Q: The target is a DUF559 domain-containing protein from the Microgenomates group, possibly a single domain of it: MRRRLVFNAPPLKNRRKQLRNRATEAERILWSCLKNNKLGYKFIRQYSVEGYVVDFYCPDKRLAVELDGEQHKSNVEYDEYRTKLLNAWGVKVIRFWNQEVKEKLTKVLHQIELTLPALP

The starting design is a 75-residue minibinder: NKELERLQKDLLKNIKKMSDEEYNEQQALIIEVGEELVKNFSPAEKDAYYDARNQGDDEVDRLLIEKEAEEKAAQ

Modelled complex:
Amino acid sequence: MRRRLVFNAPPLKNRRKQLRNRATEAERILWSCLKNNKLGYKFIRQYSVEGYVVDFYCPDKRLAVELDGEQHKSNVEYDEYRTKLLNAWGVKVIRFWNQEVKEKLTKVLHQIELTLPALP
Amino acid sequence: NKELERLQKDLLKNIKKMSDEEYNEQQALIIEVGEELVKNFSPAEKDAYYDARNQGDDEVDRLLIEKEAEEKAAQ
Repeated sequence: MRRRLVFNAPPLKNRRKQLRNRATEAERILWSCLKNNKLGYKFIRQYSVEGYVVDFYCPDKRLAVELDGEQHKSNVEYDEYRTKLLNAWGVKVIRFWNQEVKEKLTKVLHQIELTLPALP
Repeated sequence: NKELERLQKDLLKNIKKMSDEEYNEQQALIIEVGEELVKNFSPAEKDAYYDARNQGDDEVDRLLIEKEAEEKAAQ
């Protein structure tokens, strides 16, 4: 008998859909500026903190950087609870719209650069 | 872990042929397996795992950009 996917499906039926998105253009743009310690700090993509996956995470500063698309507006209550939980674990969260990354990248990077050394 | 390595190899091998849904499902599975493994890692092992994962993510981005360019050229 052929095994399903992880161990050859059906485990896929039990996967949560929130982990399924490929990187947006905004995520790729920002990552090109964060990777290889370009801002002086190591970042990790799609980092899990107690089951919550953040777009970018700096372990040394416990900083999460999240990029939000239009659907973020429809999930505000969930995002507020998520942020409170991350803060309770000592993780600072800053958020940018995808459009800000695409159109105002220099300002986004400046905010990140100011935030990193100000954190403990 | 050989299962995580196999899943990542399969992703890279098939990434240009995958639908968005297949890609998202494979990535969700890779992340789930990796999260389970990381629970048992030392801090040094976690660092090495995330370094390797960042490198793999860079390769995924490169292949997805190539896929997009190939699709536009075929139009």

Where do they meet?

A: Every structure and outcome here is computed, and none is measured. The site is rich in positive charge. Binder helix 2 lies against target Arg20, Asn21, Arg22 and Ser48. Helix 3 covers target Arg28, Trp31 and the stretch from Lys42 to Tyr47, combining salt bridges, packing and hydrogen bonds to the target's backbone. Each step swaps binder residues and is judged against the baseline, the best design so far.

Q: Does N24K with D58H sacrifice binding strength?

A: Yes, predicted strength falls sharply. Binder Asn24 hydrogen-bonds to the backbone of target Arg20 and Arg22, and binder Asp58 to target Trp31. The variant has no reliable placement, so its contacts are unknown. Lysine may be repelled by those arginines, but either swap could be responsible.

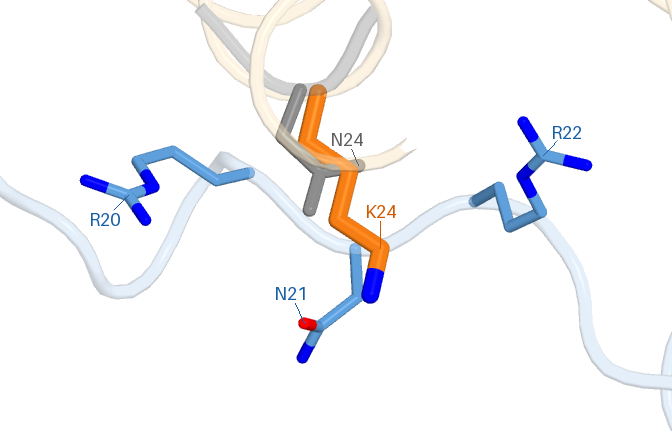
N24K overlaid on the baseline pose near target Arg20, Asn21 and Arg22, with the old side chain gray, the new one orange and target residues blue. Throughout, dashed lines are the polar contacts of just the one model drawn; the discussion ignores those that don't recur across predictions.

Q: True or false: Y23E with D58V would boost affinity.

A: False; predicted affinity goes far down. Binder Tyr23 rests against target Arg22, and glutamate lacks its broad ring. Valine cannot replace the hydrogen bond from binder Asp58 to target Trp31. Both are plausible costs, though the new complex is too uncertain to inspect.

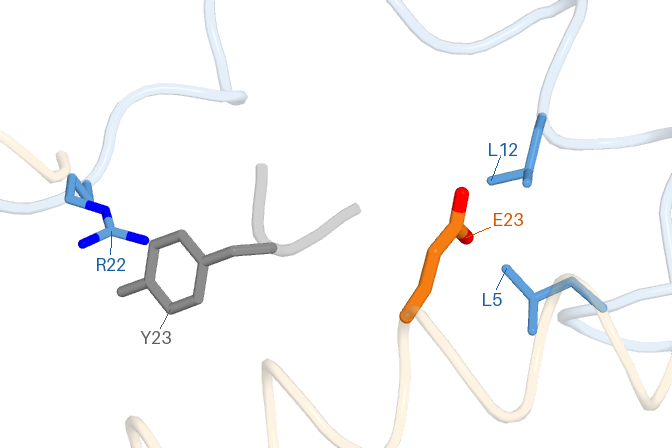
Y23E overlaid on the baseline pose, with target Leu5, Leu12 and Arg22.

Q: Does E35W with D47K disrupt association with the target?

A: Yes, modelled association is badly disrupted. In the baseline, binder Glu35 hydrogen-bonds to target Ser48, and binder Asp47 grazes target Lys42. No dependable arrangement emerges for the variant. Tryptophan may be too bulky, or the new lysine may repel the target's.

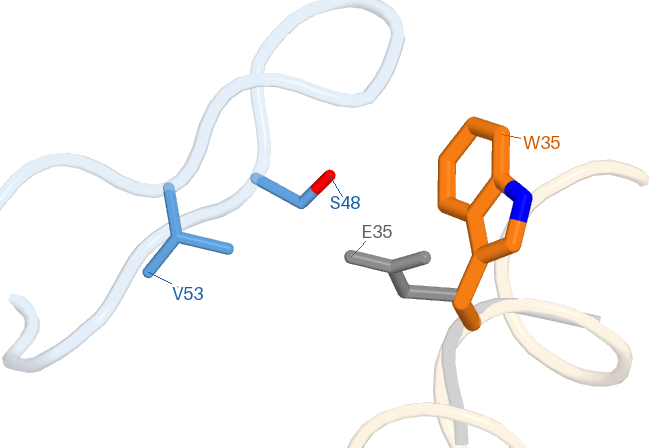
E35W overlaid on the baseline pose, with target Ser48 and Val53.

Q: Is binding worse or better with R6Y and N54Y?

A: Much worse, by prediction. Binder Arg6, in helix 1, has no lasting target contact, whereas binder Asn54 sits against target Trp31 and hydrogen-bonds to the backbone of target Phe43. Crowding that spot with tyrosine seems the likelier problem, although the variant cannot be placed with confidence.

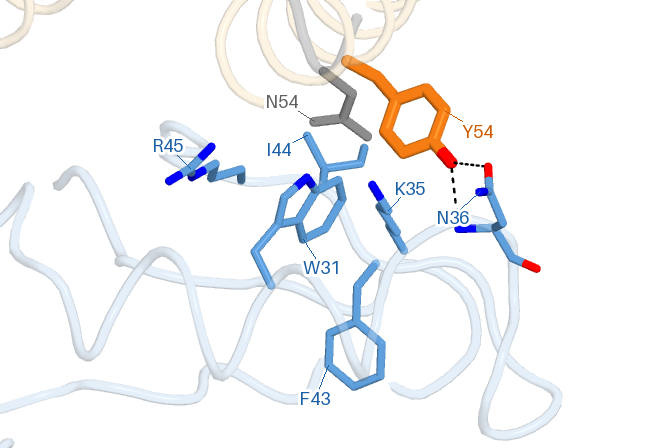
N54Y among target Trp31, Lys35, Phe43 and Arg45.

Q: Is the V33L and E35S variant likely to gain or lose affinity?

A: It is predicted to gain a great deal, and becomes the baseline. Both swaps are in helix 2. Position 33 makes no steady target contact before or after. Binder Ser35 only brushes target Ser48, giving up glutamate's hydrogen bond, and binder Asp57 eases away from target Arg45. These contacts do not explain the gain. Leucine suits helices better than valine and may steady the fold, but neither swap is tested alone.

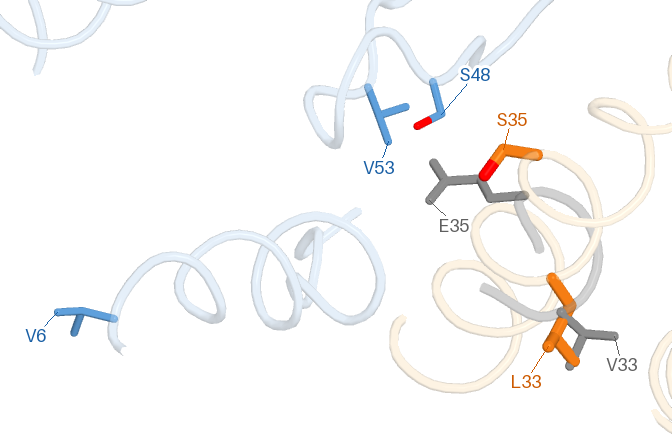
E35S and V33L, with target Val6, Ser48 and Val53.

Q: Is binding enhanced by Y23F with Q26E?

A: No, predicted binding is greatly diminished. Binder Tyr23 loses its hydroxyl, while binder Gln26, which has no regular target partner, becomes negatively charged. With no trustworthy pose for the variant, the cause stays open.

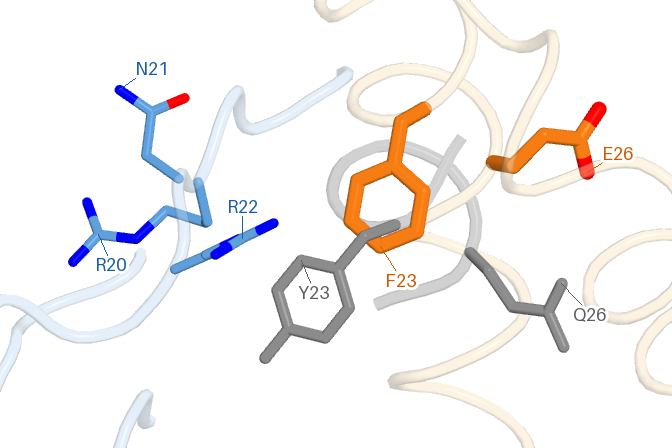
Y23F and Q26E overlaid on the baseline pose, with target Arg20, Asn21 and Arg22.

Q: Does A28M with D47E sacrifice binding strength?

A: Yes, computed strength drops. Binder Met28 reaches target Leu19 and Val53, where alanine has no steady contact. However, binder Asp47 in this baseline holds target Lys42 through a salt bridge and a backbone hydrogen bond, and glutamate hardly meets it. The same charge on a longer side chain may fit poorly enough to outweigh the added packing.

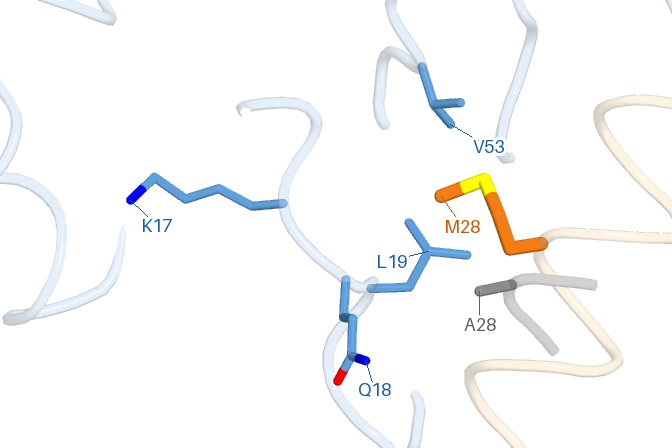
A28M, with target Lys17, Gln18, Leu19 and Val53.

Q: True or false: D57N with I65F would boost affinity.

A: False; predicted affinity goes down. Binder Asn57 lies more fully against target Arg45 than aspartate does, but binder Phe65 loses isoleucine's contact with target Arg28. The binder shifts: its Asn54 gains a hydrogen bond to the backbone of target Arg45, while its Arg53 releases the backbone of target Arg45 and Gln46. The losses presumably dominate.

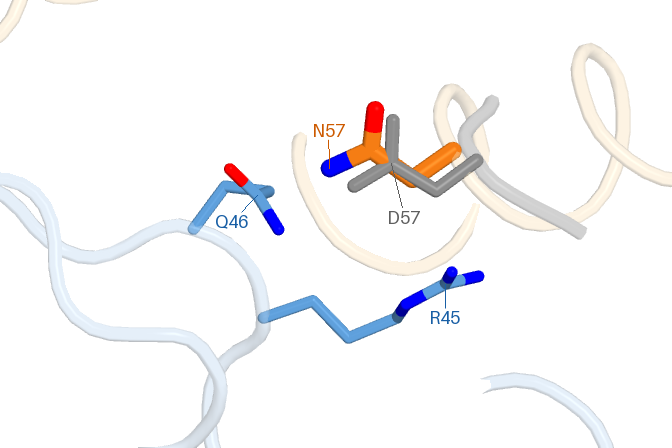
D57N beside target Arg45 and Gln46.

Q: Does S35G with R53K disrupt association?

A: Yes, severely, in the prediction. Binder Lys53 keeps arginine's hydrogen bonds to the backbone of target Arg45 and Gln46. Binder Gly35 loses the faint touch on target Ser48, and binder Asp61 stops packing against target Arg28. Those changes hardly account for so large a drop; glycine may also loosen helix 2.

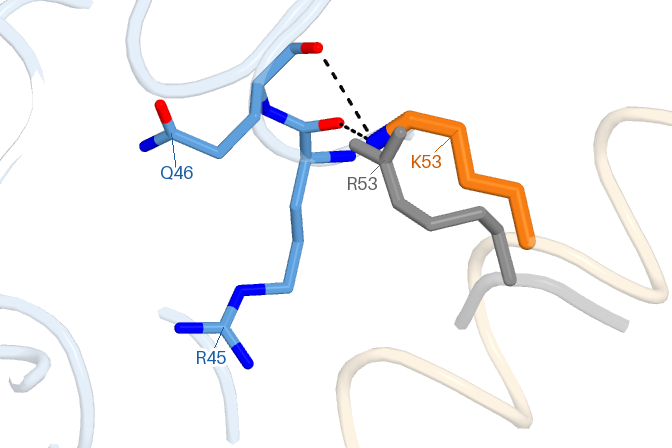
R53K beside target Arg45 and Gln46.

Q: Is binding worse or better with I31T and E36L?

A: Predicted binding is far worse. Binder Thr31 still meets target Val53, and position 36 stays clear of the target. Yet the pose moves, and binder Asp47 loses its salt bridge and hydrogen bond with target Lys42. A smaller, more polar side chain may seat helix 2 less well on the nonpolar valine, though E36L could contribute.

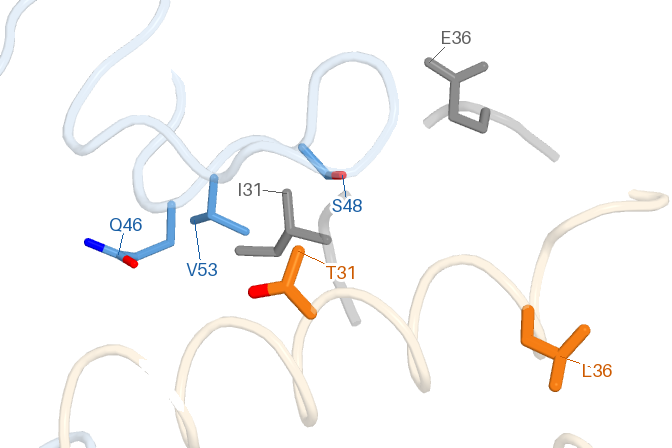
I31T and E36L, with the old binder overlaid on the new pose near target Gln46, Ser48 and Val53.

Q: Is Y23F with D58I likely to gain or lose affinity?

A: It is expected to lose heavily. Isoleucine cannot accept the hydrogen bond that binder Asp58 takes from target Trp31, and no credible complex results. Histidine, valine and isoleucine at binder position 58 all accompany large losses, which suggests aspartate matters, but each comes with another swap.

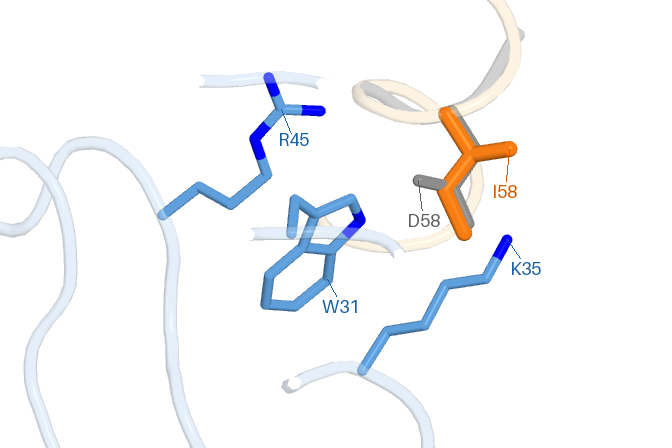
D58I overlaid on the baseline pose, with target Trp31, Lys35 and Arg45.

Q: Is binding enhanced by D20W with L64E?

A: No, modelled binding is much diminished. Both positions hold target Arg22: binder Asp20 pairs with its charge from helix 2, and binder Leu64 packs against it from helix 3. The variant's placement is unresolved, but a new acid at 64 apparently cannot make up for dismantling that arrangement.

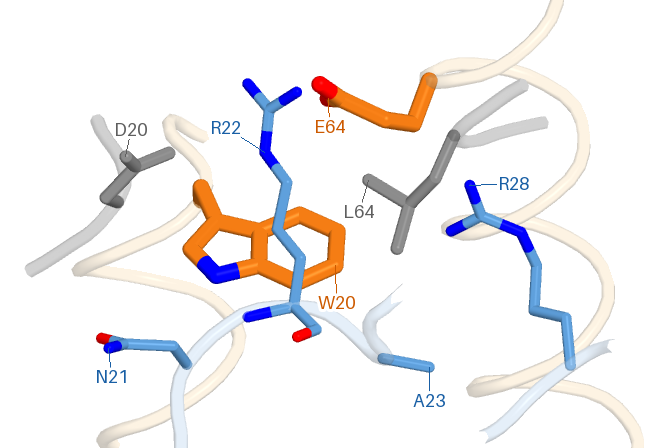
D20W and L64E overlaid on the baseline pose, with target Asn21, Arg22, Ala23 and Arg28.

Q: Does N24S with I65L sacrifice binding strength?

A: No, predicted strength improves, and both swaps join the baseline. Beforehand, binder Asn24 lies along target Leu19, Arg20 and Asn21, hydrogen-bonding to the latter two. Serine instead bonds to the backbone of target Leu19 while still touching Arg20. Binder Leu65 keeps isoleucine's packing against target Arg28. A shorter polar side chain may fit the target's backbone more comfortably, but the credit belongs to the pair.

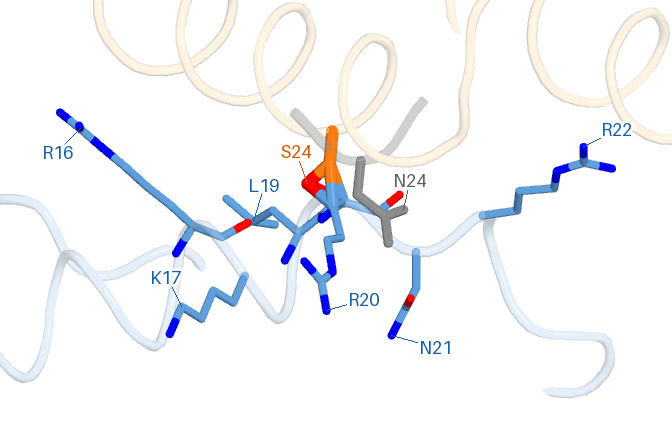
N24S, with target Arg16, Leu19, Arg20, Asn21 and Arg22.

Q: True or false: D57K with L65I would boost affinity.

A: False; computed affinity falls steeply. The variant finds no convincing pose. L65I merely restores a residue that earlier baselines accommodate, so suspicion falls on D57K. Binder Asp57 only skims target Arg45, but lysine would put a positive charge beside it.

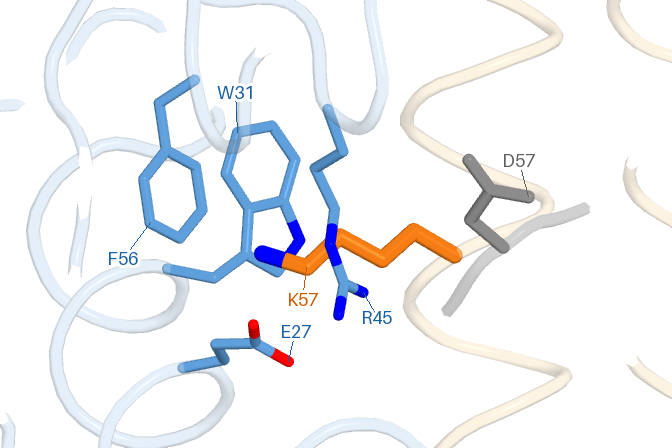
D57K overlaid on the baseline pose, with target Glu27, Trp31, Arg45 and Phe56.

Q: Does V38A with L65I disrupt association?

A: No, predicted association is essentially unaffected, and the baseline stays. Binder position 38 has no steady target contact with either residue, and isoleucine at 65 meets target Arg28 as leucine does. Binder Asn54 gains a hydrogen bond to the backbone of target Arg45, while binder Ile31 loses contact with target Gln46, perhaps an even trade.

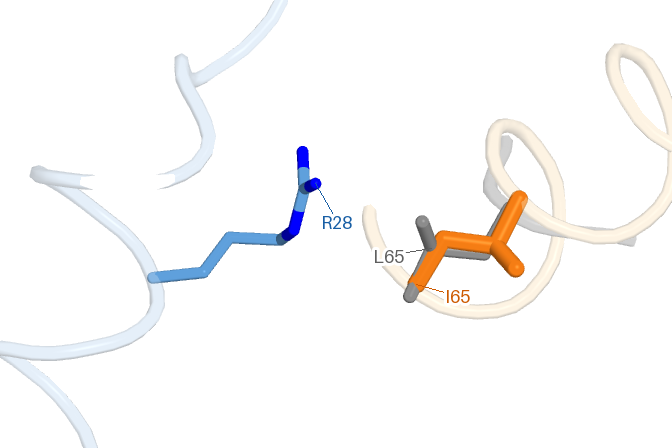
L65I beside target Arg28.

Q: Is binding worse or better with Q26E and D57K?

A: Far worse, as modelled. Binder Gln26 has no lasting target contact to lose, and the variant's contacts cannot be read reliably. Charge reversal near target Arg45 is again plausible, but Q26E also appears in an earlier large loss.

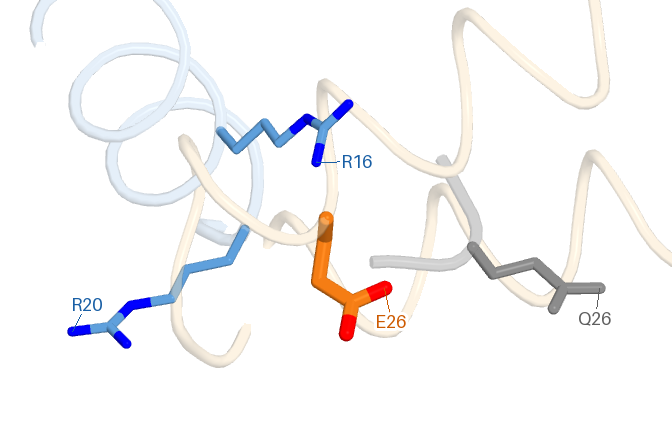
Q26E overlaid on the baseline pose, with target Arg16 and Arg20.

Q: Is R53M with D57K likely to gain or lose affinity?

A: A large loss is predicted. Methionine cannot reproduce binder Arg53's hydrogen bonds to the backbone of target Arg45 and Gln46, and it disengages. Binder Lys57 does pack against those residues, more than aspartate does, but in a shifted pose. Binder Ile31 leaves target Gln46, and binder Asp61 and Leu65 leave target Arg28. Lysine can evidently fit here, yet the wider interface suffers.

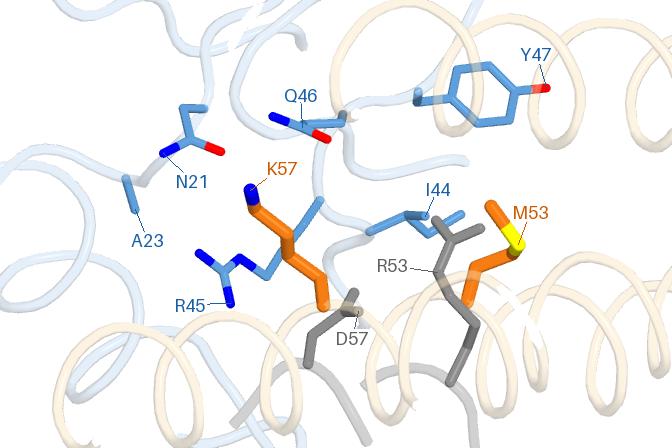
R53M and D57K, with target Ile44, Arg45, Gln46 and Tyr47.

Q: Is binding enhanced by Y23F with L65I?

A: No, predicted binding is diminished. Binder Phe23 touches target Asn21 as tyrosine does, binder Ile65 stays on target Arg28, and binder Glu68 even gains a salt bridge to that arginine. The contacts leave the decline unexplained. Since L65I is roughly neutral alongside V38A, the missing tyrosine hydroxyl is the likelier cost.

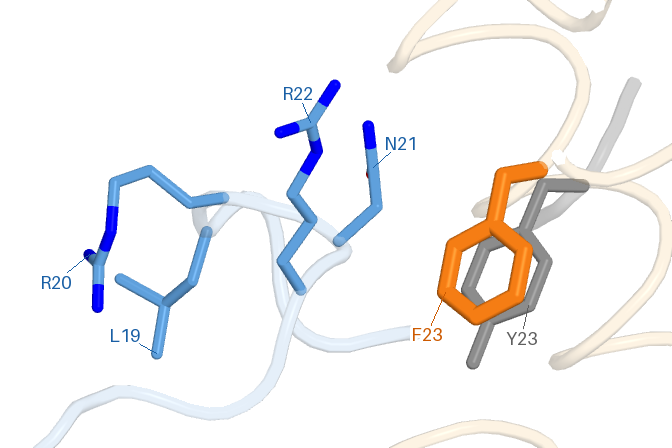
Y23F, with target Leu19, Arg20, Asn21 and Arg22.

Q: Does Y23F with D57K sacrifice binding strength?

A: Yes, much of the predicted strength goes. Binder Tyr23 normally rests on target Asn21 and binder Asp57 lies near target Arg45, but the variant has no well-defined position. The drop exceeds that of Y23F with L65I, consistent with an added penalty from lysine at 57.

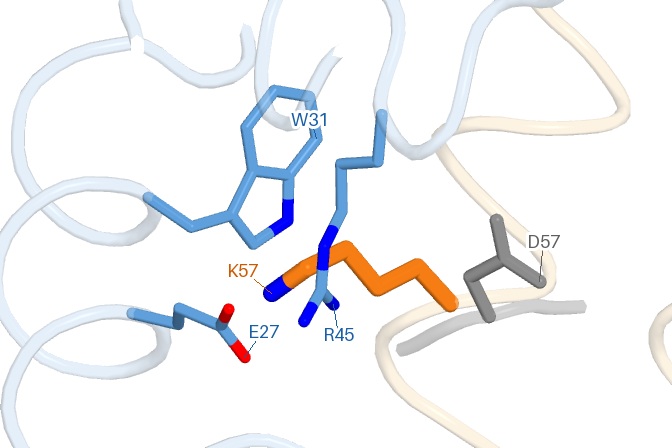
D57K overlaid on the baseline pose, with target Glu27, Trp31 and Arg45.

Q: Which design comes out best overall?

A: The one carrying N24S, V33L, E35S and I65L, with a confidently modelled interface and far better predicted binding than the start: NKELERLQKDLLKNIKKMSDEEYSEQQALIIELGSELVKNFSPAEKDAYYDARNQGDDEVDRLLLEKEAEEKAAQ

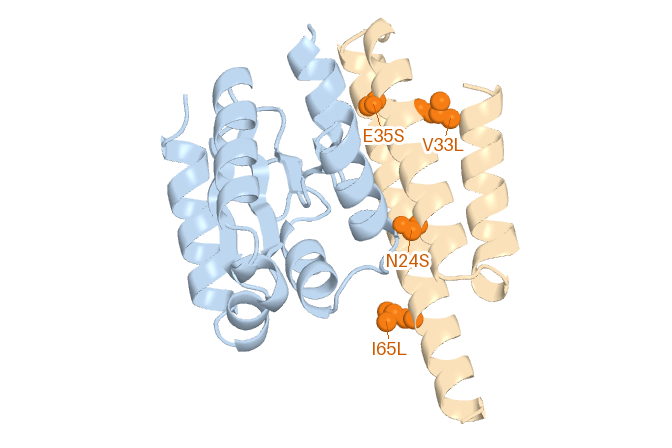
The whole final complex, with the target pale blue, the binder pale orange and side chains that differ from the start as orange spheres.

Q: What does this target want from a binder?

A: The predictions favor acids facing its positive residues: binder Asp20 and Glu71 at target Arg22, binder Asp47 and Asp51 at target Lys42, and binder Asp61 at target Arg45. They also favor hydrogen bonds to the target's backbone, from binder Ser24 to target Leu19, binder Arg53 to target Arg45 and Gln46, and binder Asn54 to target Phe43. Binder Asp58 supplies an acceptor for target Trp31.

The favored packing puts binder Tyr23 on target Asn21, binder Ala28 on target Arg16, binder Ile31 on target Gln46 and Val53, and binder Tyr50 on target Ile44 and Tyr47. Aliphatic side chains at binder positions 64 and 65 meet target Arg22 and Arg28, respectively. Binder Leu33 and Ser35 are favored together despite making little contact.

Because the swaps come in pairs, individual warnings are inferences. On the binder, the predictions lean against lysine at 24, 47 or 57, bulky rings at 20, 35, 54 or 65, glycine at 35, and replacing Tyr23 or Asp58. Even conservative swaps such as Y23F, D47E and R53K accompany predicted losses, so the exact shape of a side chain appears to matter alongside its charge.